Target, an N-acetyltransferase family protein: MKIRPMTSADWPAVAQIYLEGIETGFATFEKQVPSYEDWNKAHTSNCRLVAQEGNSVMGWAALSPVSGRCVYGGVAEVSVYVSKEHWGKKVGSKLLFALIESSEEEGFWTLQSGIFPENEASVKIHLQCGFRQIGFRERIGKLDGEWKDNLIFERRSSRVGAN

Starting design, a 67-residue minibinder: QEIYYLSFRPDDDSPYEYYFFDEDDDEDEIEELAREALAEFLAQVDDPAARERAERAFDDFLRRLRQ

Structure prediction before any mutation:
């Protein structure tokens, strides 16, 4: 399995995998895949990864800012999505590992994830990668007529901003 | 449980590429896959410093694999 920088040519595969995640009903509050332009604007220009096997994109990972305030410039939210065809192959854990390494290289000191409790695979992957649960948001948003809980996970780098 | 991987980059301004290996595989199979990953990277990169760093990363990986 190879994990490499995402390019704009990957967008068709990235969008399809994102759609699969939305269709699960337990991966995101998003209801539809954005345009590439909107997605590109919403995510950091660095720390964009795809996992591939041969010429097939298996999954993707990216960061989005948590705040426009400069004091939080090293804090980002994680997105990790794996094609349904490639579930159970540890693609998500490898993407998250590589995303953490890339984030520290780029000066990010804290990563955060909002996870639906029923997304047990994502919870397991985050715990394995050194995230800890820092909160539980009870019935924080409504998705398709149902109130959804959200777990908050966070990882503080021991290397970036250690001083 | 450690994660076995190699990471290479074409130059100091480029992001890393990562190659992951299953630690439950035979050591000879992992070494073969790691040599293929190094060969793939070296085929795309001319910078002598980047090539030397990749070869050192590969050698360090083999020492850990075989200990």
């Amino acid at each position: 399995m190879k994990i490499r920088p995402m390019t704009s040519a990957d967008w068709p595969a990235v969008a399809q995998i994102y759609l699969e995640g939305i269709e699960t009903g337990f991966a995101t509050f998003e209801k539809q895949v954005p345009s590439y332009e909107d997605w590109n604007k919403a995510h950091t220009s660095n720390c964009r990864l795809v996992a591939q096997e041969g010429n097939s994109v298996m999954g993707w990972a990216a960061l989005s800012p948590v705040s426009g305030r400069c004091v939080y410039g090293g804090v980002a939210e994680v997105s990790v999505y794996v094609s349904k065809e490639h579930w159970g192959k540890k693609v998500g854990s490898k993407l998250l590992f590589a995303l953490i390494e890339s984030s520290e290289e780029e000066g990010f000191w804290t990563l955060q994830s909002g996870i639906f409790p029923e997304n047990e695979a994502s919870v397991k992957i985050h715990l394995q990668c050194g995230f800890r649960q820092i909160g539980f948001r009870e019935r924080i948003g409504k998705l398709d007529g149902e109130w959804k809980d959200n777990l908050i996970f966070e990882r503080r780098s021991s290397r970036v901003g250690a001083n | 449980q450690e994660i076995y991987y190699l990471s290479f980059r074409p130059d100091d301004d480029s992001p890393y590429e990562y190659y992951f290996f299953d630690e439950d595989d035979d050591e000879d199979e992992i070494e073969e896959l790691a040599r293929e990953a190094l060969a793939e990277f070296l085929a795309q990169v001319d910078d002598p410093a980047a090539r030397e760093r990749a070869e050192r990363a590969f050698d360090d990986f083999l020492r850990r694999l075989r200990q």

The site comprised the target's N-terminal strand (M1 to P5), a helical face (S93, K94, F97, A98, E101 and E105) and loop residue K90. The binder's second strand paired with the target strand through backbone hydrogen bonds, while its first strand lay against target F97. All structures and binding effects described here came from computation rather than measurement.

In step 1, predicted engagement of the target by the E17R variant waned. Binder E17, on the second strand, had formed a salt bridge with target K2 and rested against R4. Arginine may have been repelled by these basic residues, although the variant could not be placed reliably on the target.

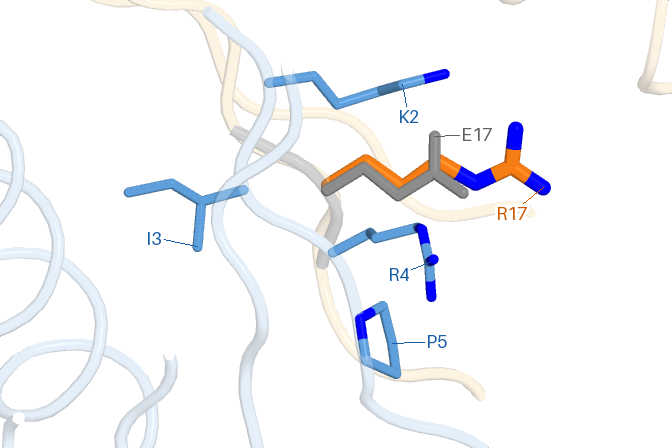
E17R near target K2, I3, R4 and P5, with the old side chain gray, the new one orange and target residues blue. The close-ups each come from a single predicted structure, whose polar contacts are dashed; the discussion ignores those that don't recur across predictions.

The expected effect of E40D, in step 2, was that binding became neither stronger nor weaker. Shortening this acid in the binder's first helix removed its salt bridge to target K2. Binder E17 gained packing against K2, perhaps in compensation, and binder Y16 lost contact with target E105. The starting design remained the parent.

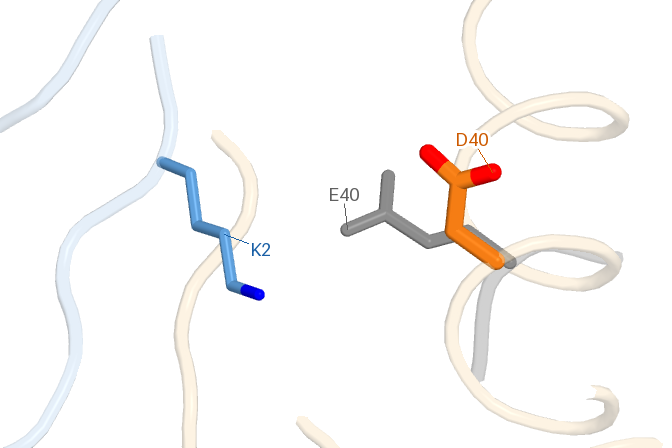
E40D with target K2.

Step 3 considered Y18W, which tended to improve modelled binding. This second-strand residue kept its backbone hydrogen bond to target I3, while its packing shifted from target A98 and E101 to I3, L49, A98 and S102. The larger indole probably filled the mostly nonpolar space between the target's strand and helix more completely. The variant became the parent.

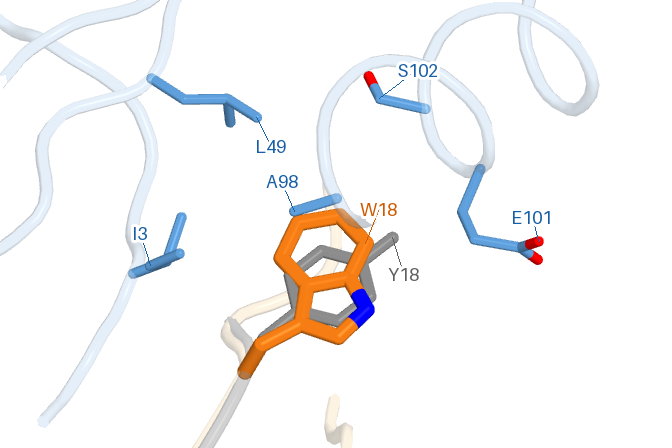
Y18W among target I3, L49, A98, E101 and S102.

For Y5S, in step 4, the prediction was that binding went down. Binder Y5, on the first strand, had packed against target F97, which serine only grazed. New packing of binder E17 on target K2 and binder W18 on target E101 apparently could not replace the contact between aromatic rings, and Y5 was retained.

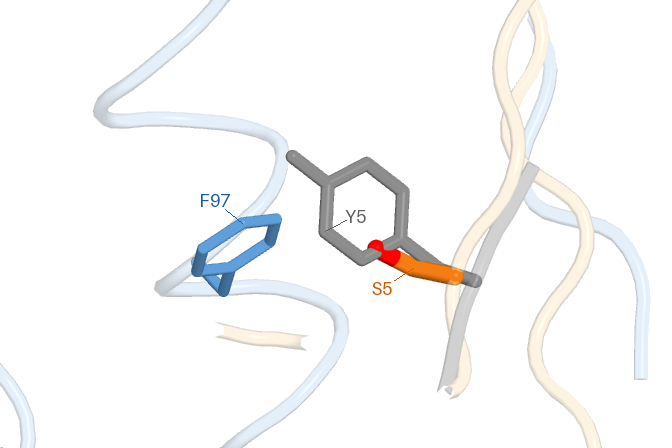
Y5S beside target F97.

For the I3W variant of step 5, the interface was predicted to bind better. Binder I3, on the first strand, had touched target F97 in the starting design but had no stable contact in the parent. Tryptophan reached target S93, K94 and F97, and salt bridges appeared from binder E2 to target K90 and from binder D22 to target K94. Both the wider coverage of the helix and these charge pairs may have contributed. The mutation was carried forward.

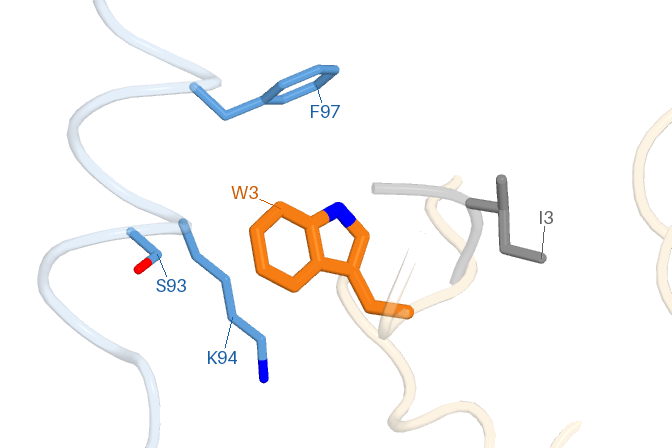
I3W with target S93, K94 and F97, the old binder overlaid on the new pose.

Step 6 repeated E40D on the new parent, and its computed effect on binding was essentially null. The shorter helix residue again lost the salt bridge to target K2, suggesting that this pair contributed little. The parent was unchanged.

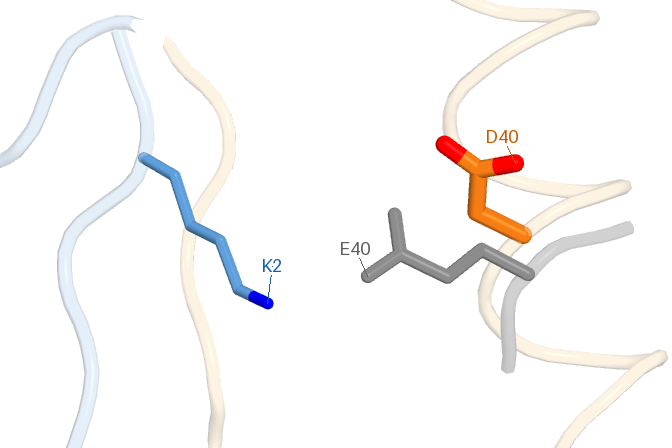
E40D shown with target K2.

In step 7, predicted engagement by the E17T variant intensified. Threonine gave up the salt bridge to target K2 but still packed against that lysine. The contacts alone did not explain the gain, though the preference of β-branched residues for strands may have steadied the pairing edge. The result also suggested that E17R had suffered from the added arginine more than from the missing acid. T17 entered the parent.

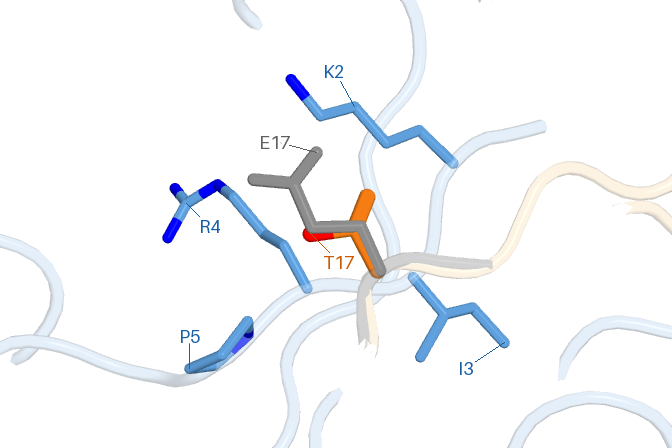
E17T alongside target K2, I3, R4 and P5.

The predicted effect of W3Q, in step 8, was weaker binding. Where the binder's indole had covered target S93, K94 and F97, glutamine made only glancing contact with K94 and F97, and the salt bridge from binder D22 to target K94 disappeared. A flexible polar side chain seemed a poor substitute for a broad ring on this helical surface.

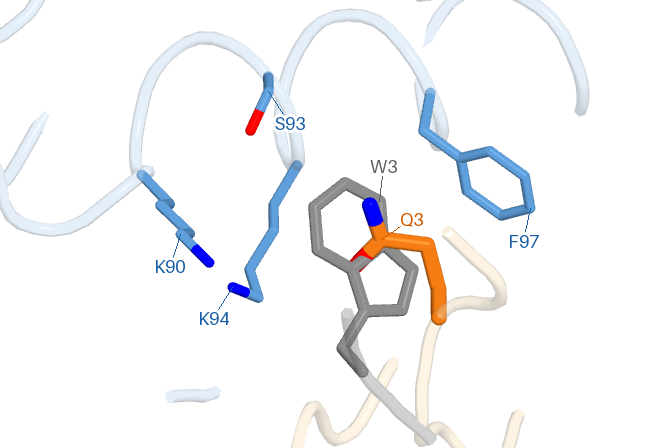
W3Q with target K90, S93, K94 and F97.

Step 9 considered W3Y, which tended to worsen modelled binding. Tyrosine held on to target K94 but not S93 or F97, although binder W18 gained contact with F97. Aromatic character alone appeared insufficient, probably because the smaller ring spanned less of the helix. The parent kept W3.

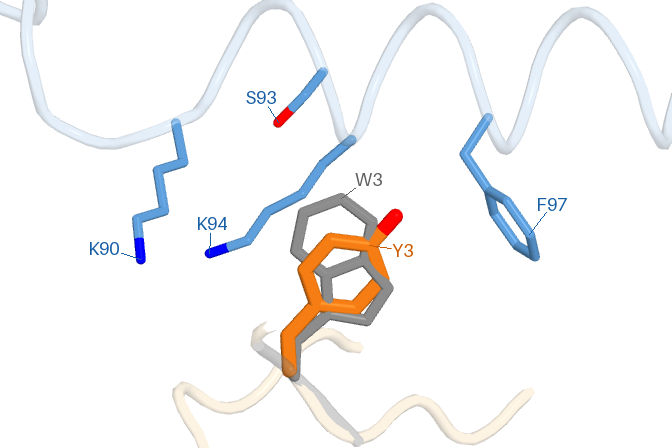
W3Y with target K90, S93, K94 and F97.

For T17I, in step 10, the prediction was that binding stayed roughly flat. Isoleucine lay against target K2 as threonine had. Both are β-branched and uncharged, so the result was consistent with a role for strand preference and little need for the hydroxyl. T17 was retained.

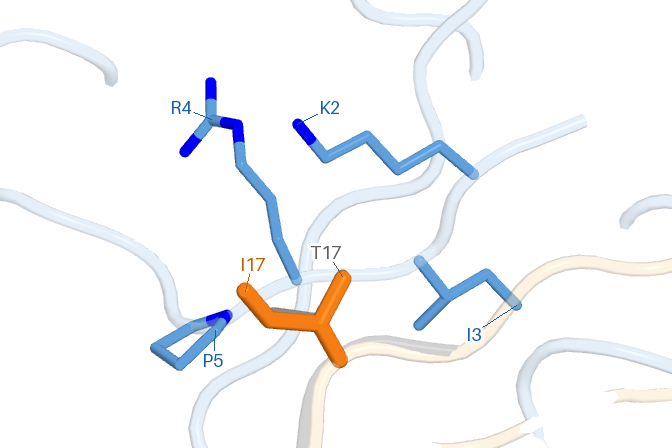
T17I alongside target K2, I3, R4 and P5.

For the A39E variant of step 11, the modelled interface bound about as well as the parent's. Neither alanine nor glutamate at this position in the binder's first helix made a lasting contact with the target, so the added charge apparently found no partner. The mutation was not kept.

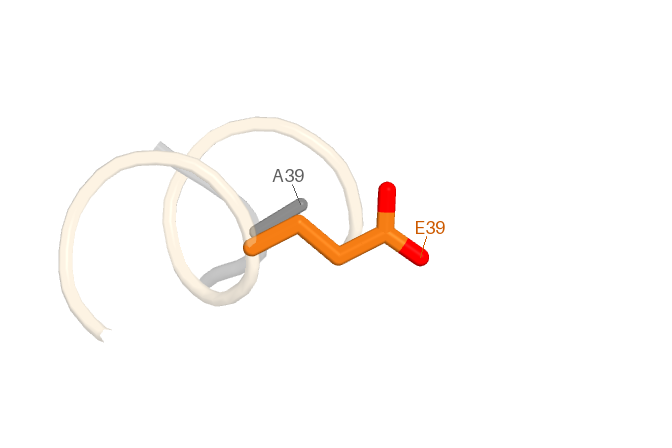
A39E, with no target residue near enough to be drawn.

In step 12, the computed effect of P15I on binding was strongly unfavorable. Both residues, in the loop before the binder's second strand, packed against target P5. Elsewhere, binder Y5 and W18 gained hydrogen bonds to target E101, and W18 exchanged packing on E101 for packing on target L49. These changes did not readily account for so large a loss. Proline, which was retained, may have held the loop in a shape suited to strand pairing.

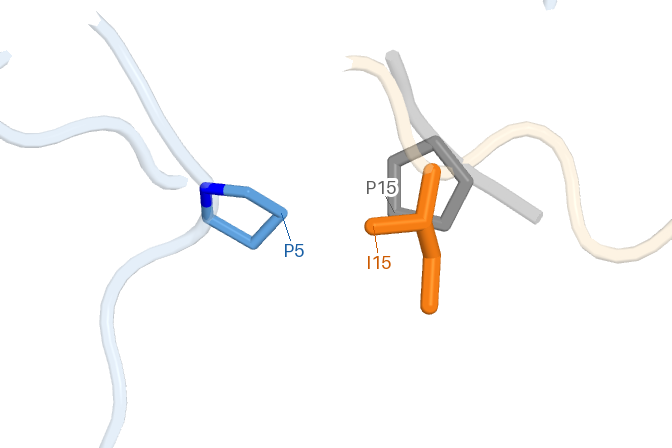
P15I beside target P5.

In step 13, predicted engagement by the W3M variant waned. Methionine touched target S93, K94 and F97 just as tryptophan had, but binder D22 lost its salt bridge to K94. Reaching the same residues was thus not enough. Taken with the glutamine and tyrosine variants, this suggested that the indole's size and rigidity both mattered, and W3 stayed.

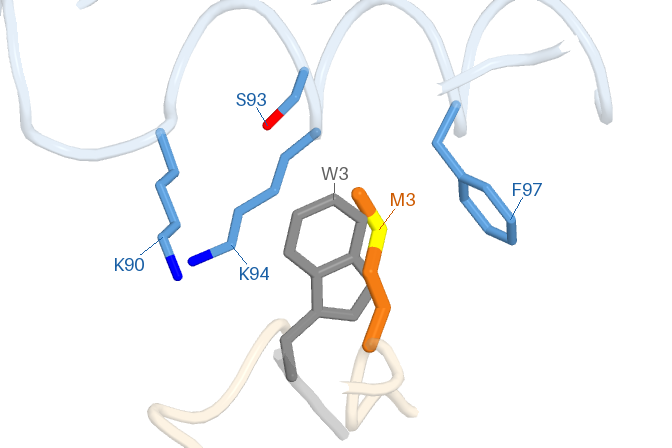
W3M with target K90, S93, K94 and F97.

The expected effect of F20Y, in step 14, was much weaker binding. Binder F20, on the second strand, had formed a backbone hydrogen bond with target M1 and nestled among I3, K94 and F97. Tyrosine preserved these contacts, adding packing on M1 and a hydrogen bond to the K94 backbone, while binder W3 shifted from target F97 to K90. The cost of burying a hydroxyl and displacing W3 may have outweighed the new bond. The parent kept F20.

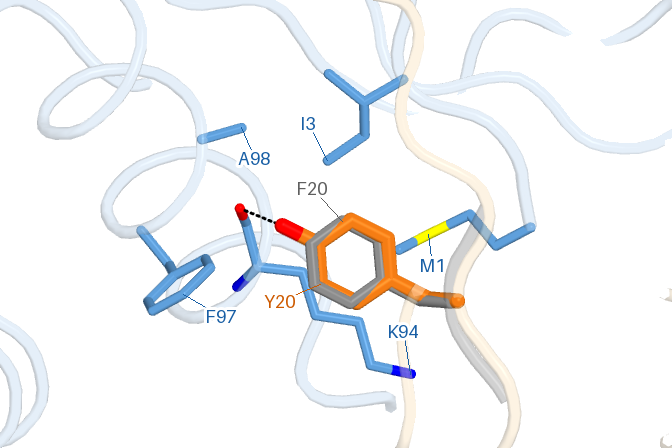
F20Y among target M1, I3, K94, F97 and A98.

Step 15 considered S7K, which tended to improve modelled binding. Serine on the binder's first strand had made no persistent contact, whereas lysine formed a salt bridge with target E101. Binder W18 also gained packing on target F97. A long, positive side chain plausibly suited this acidic end of the target helix, and the variant became the parent.

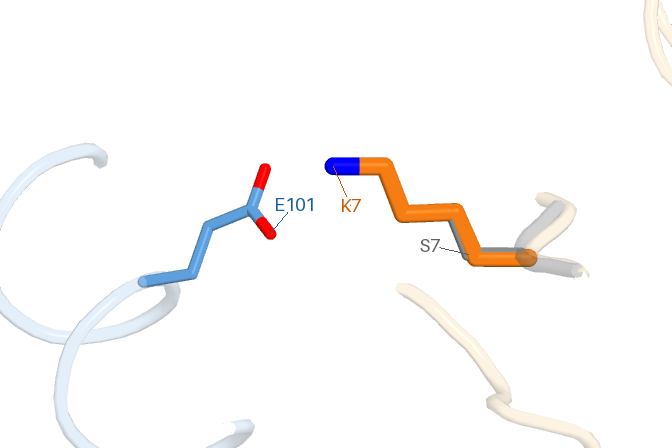
S7K with target E101.

For E40D on this parent, in step 16, the prediction was that binding remained about level. This time aspartate preserved the salt bridge from the binder's helix to target K2. Similar outcomes with and without the bridge again implied a minor role for it, and E40 was retained.

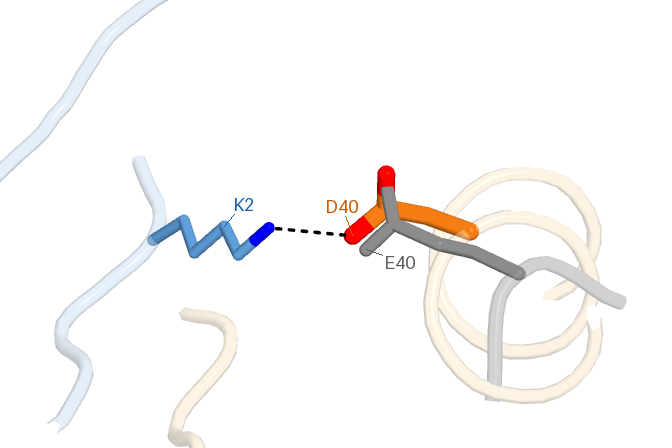
E40D and target K2.

The best design carried I3W+S7K+E17T+Y18W. Its interface was modelled with confidence, and it was predicted to bind far better than the starting design.

Final sequence: QEWYYLKFRPDDDSPYTWYFFDEDDDEDEIEELAREALAEFLAQVDDPAARERAERAFDDFLRRLRQ

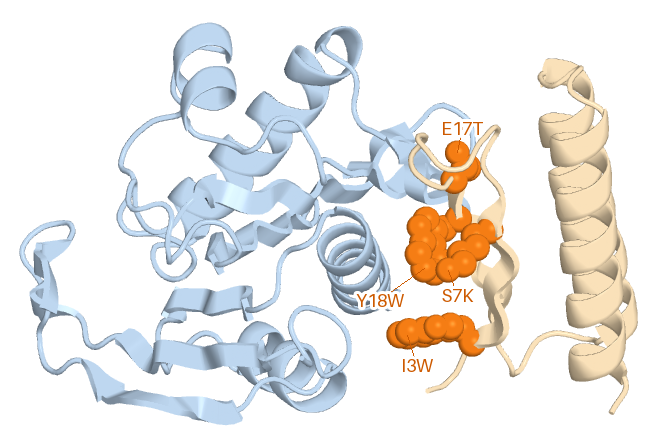
The whole final complex, with the target pale blue, the binder pale orange and the side chains of I3W+S7K+E17T+Y18W as orange spheres.

Overall, the predictions favored a binder that paired with target I3 and M1 through the backbone of its positions 18 and 20, and that gathered aromatic side chains around target F97. The preferred residues were tryptophan at binder positions 3 and 18, tyrosine at 5 and phenylalanine at 20, supported by proline at 15 and an uncharged β-branched residue at 17. Lysine at binder position 7 was favored opposite target E101. Binder E2, R9 and D22 formed further salt bridges to target K90, E105 and K94, respectively, though none was tested by mutation. Binder helix positions 39 and 40 were indifferent to the changes tried.

The predictions disfavored smaller side chains at binder positions 3 and 5, and arginine at 17 opposite the basic target strand. The largest predicted losses came from replacing the loop proline with isoleucine and from adding a hydroxyl to binder F20, even though both variants gained hydrogen bonding to the target.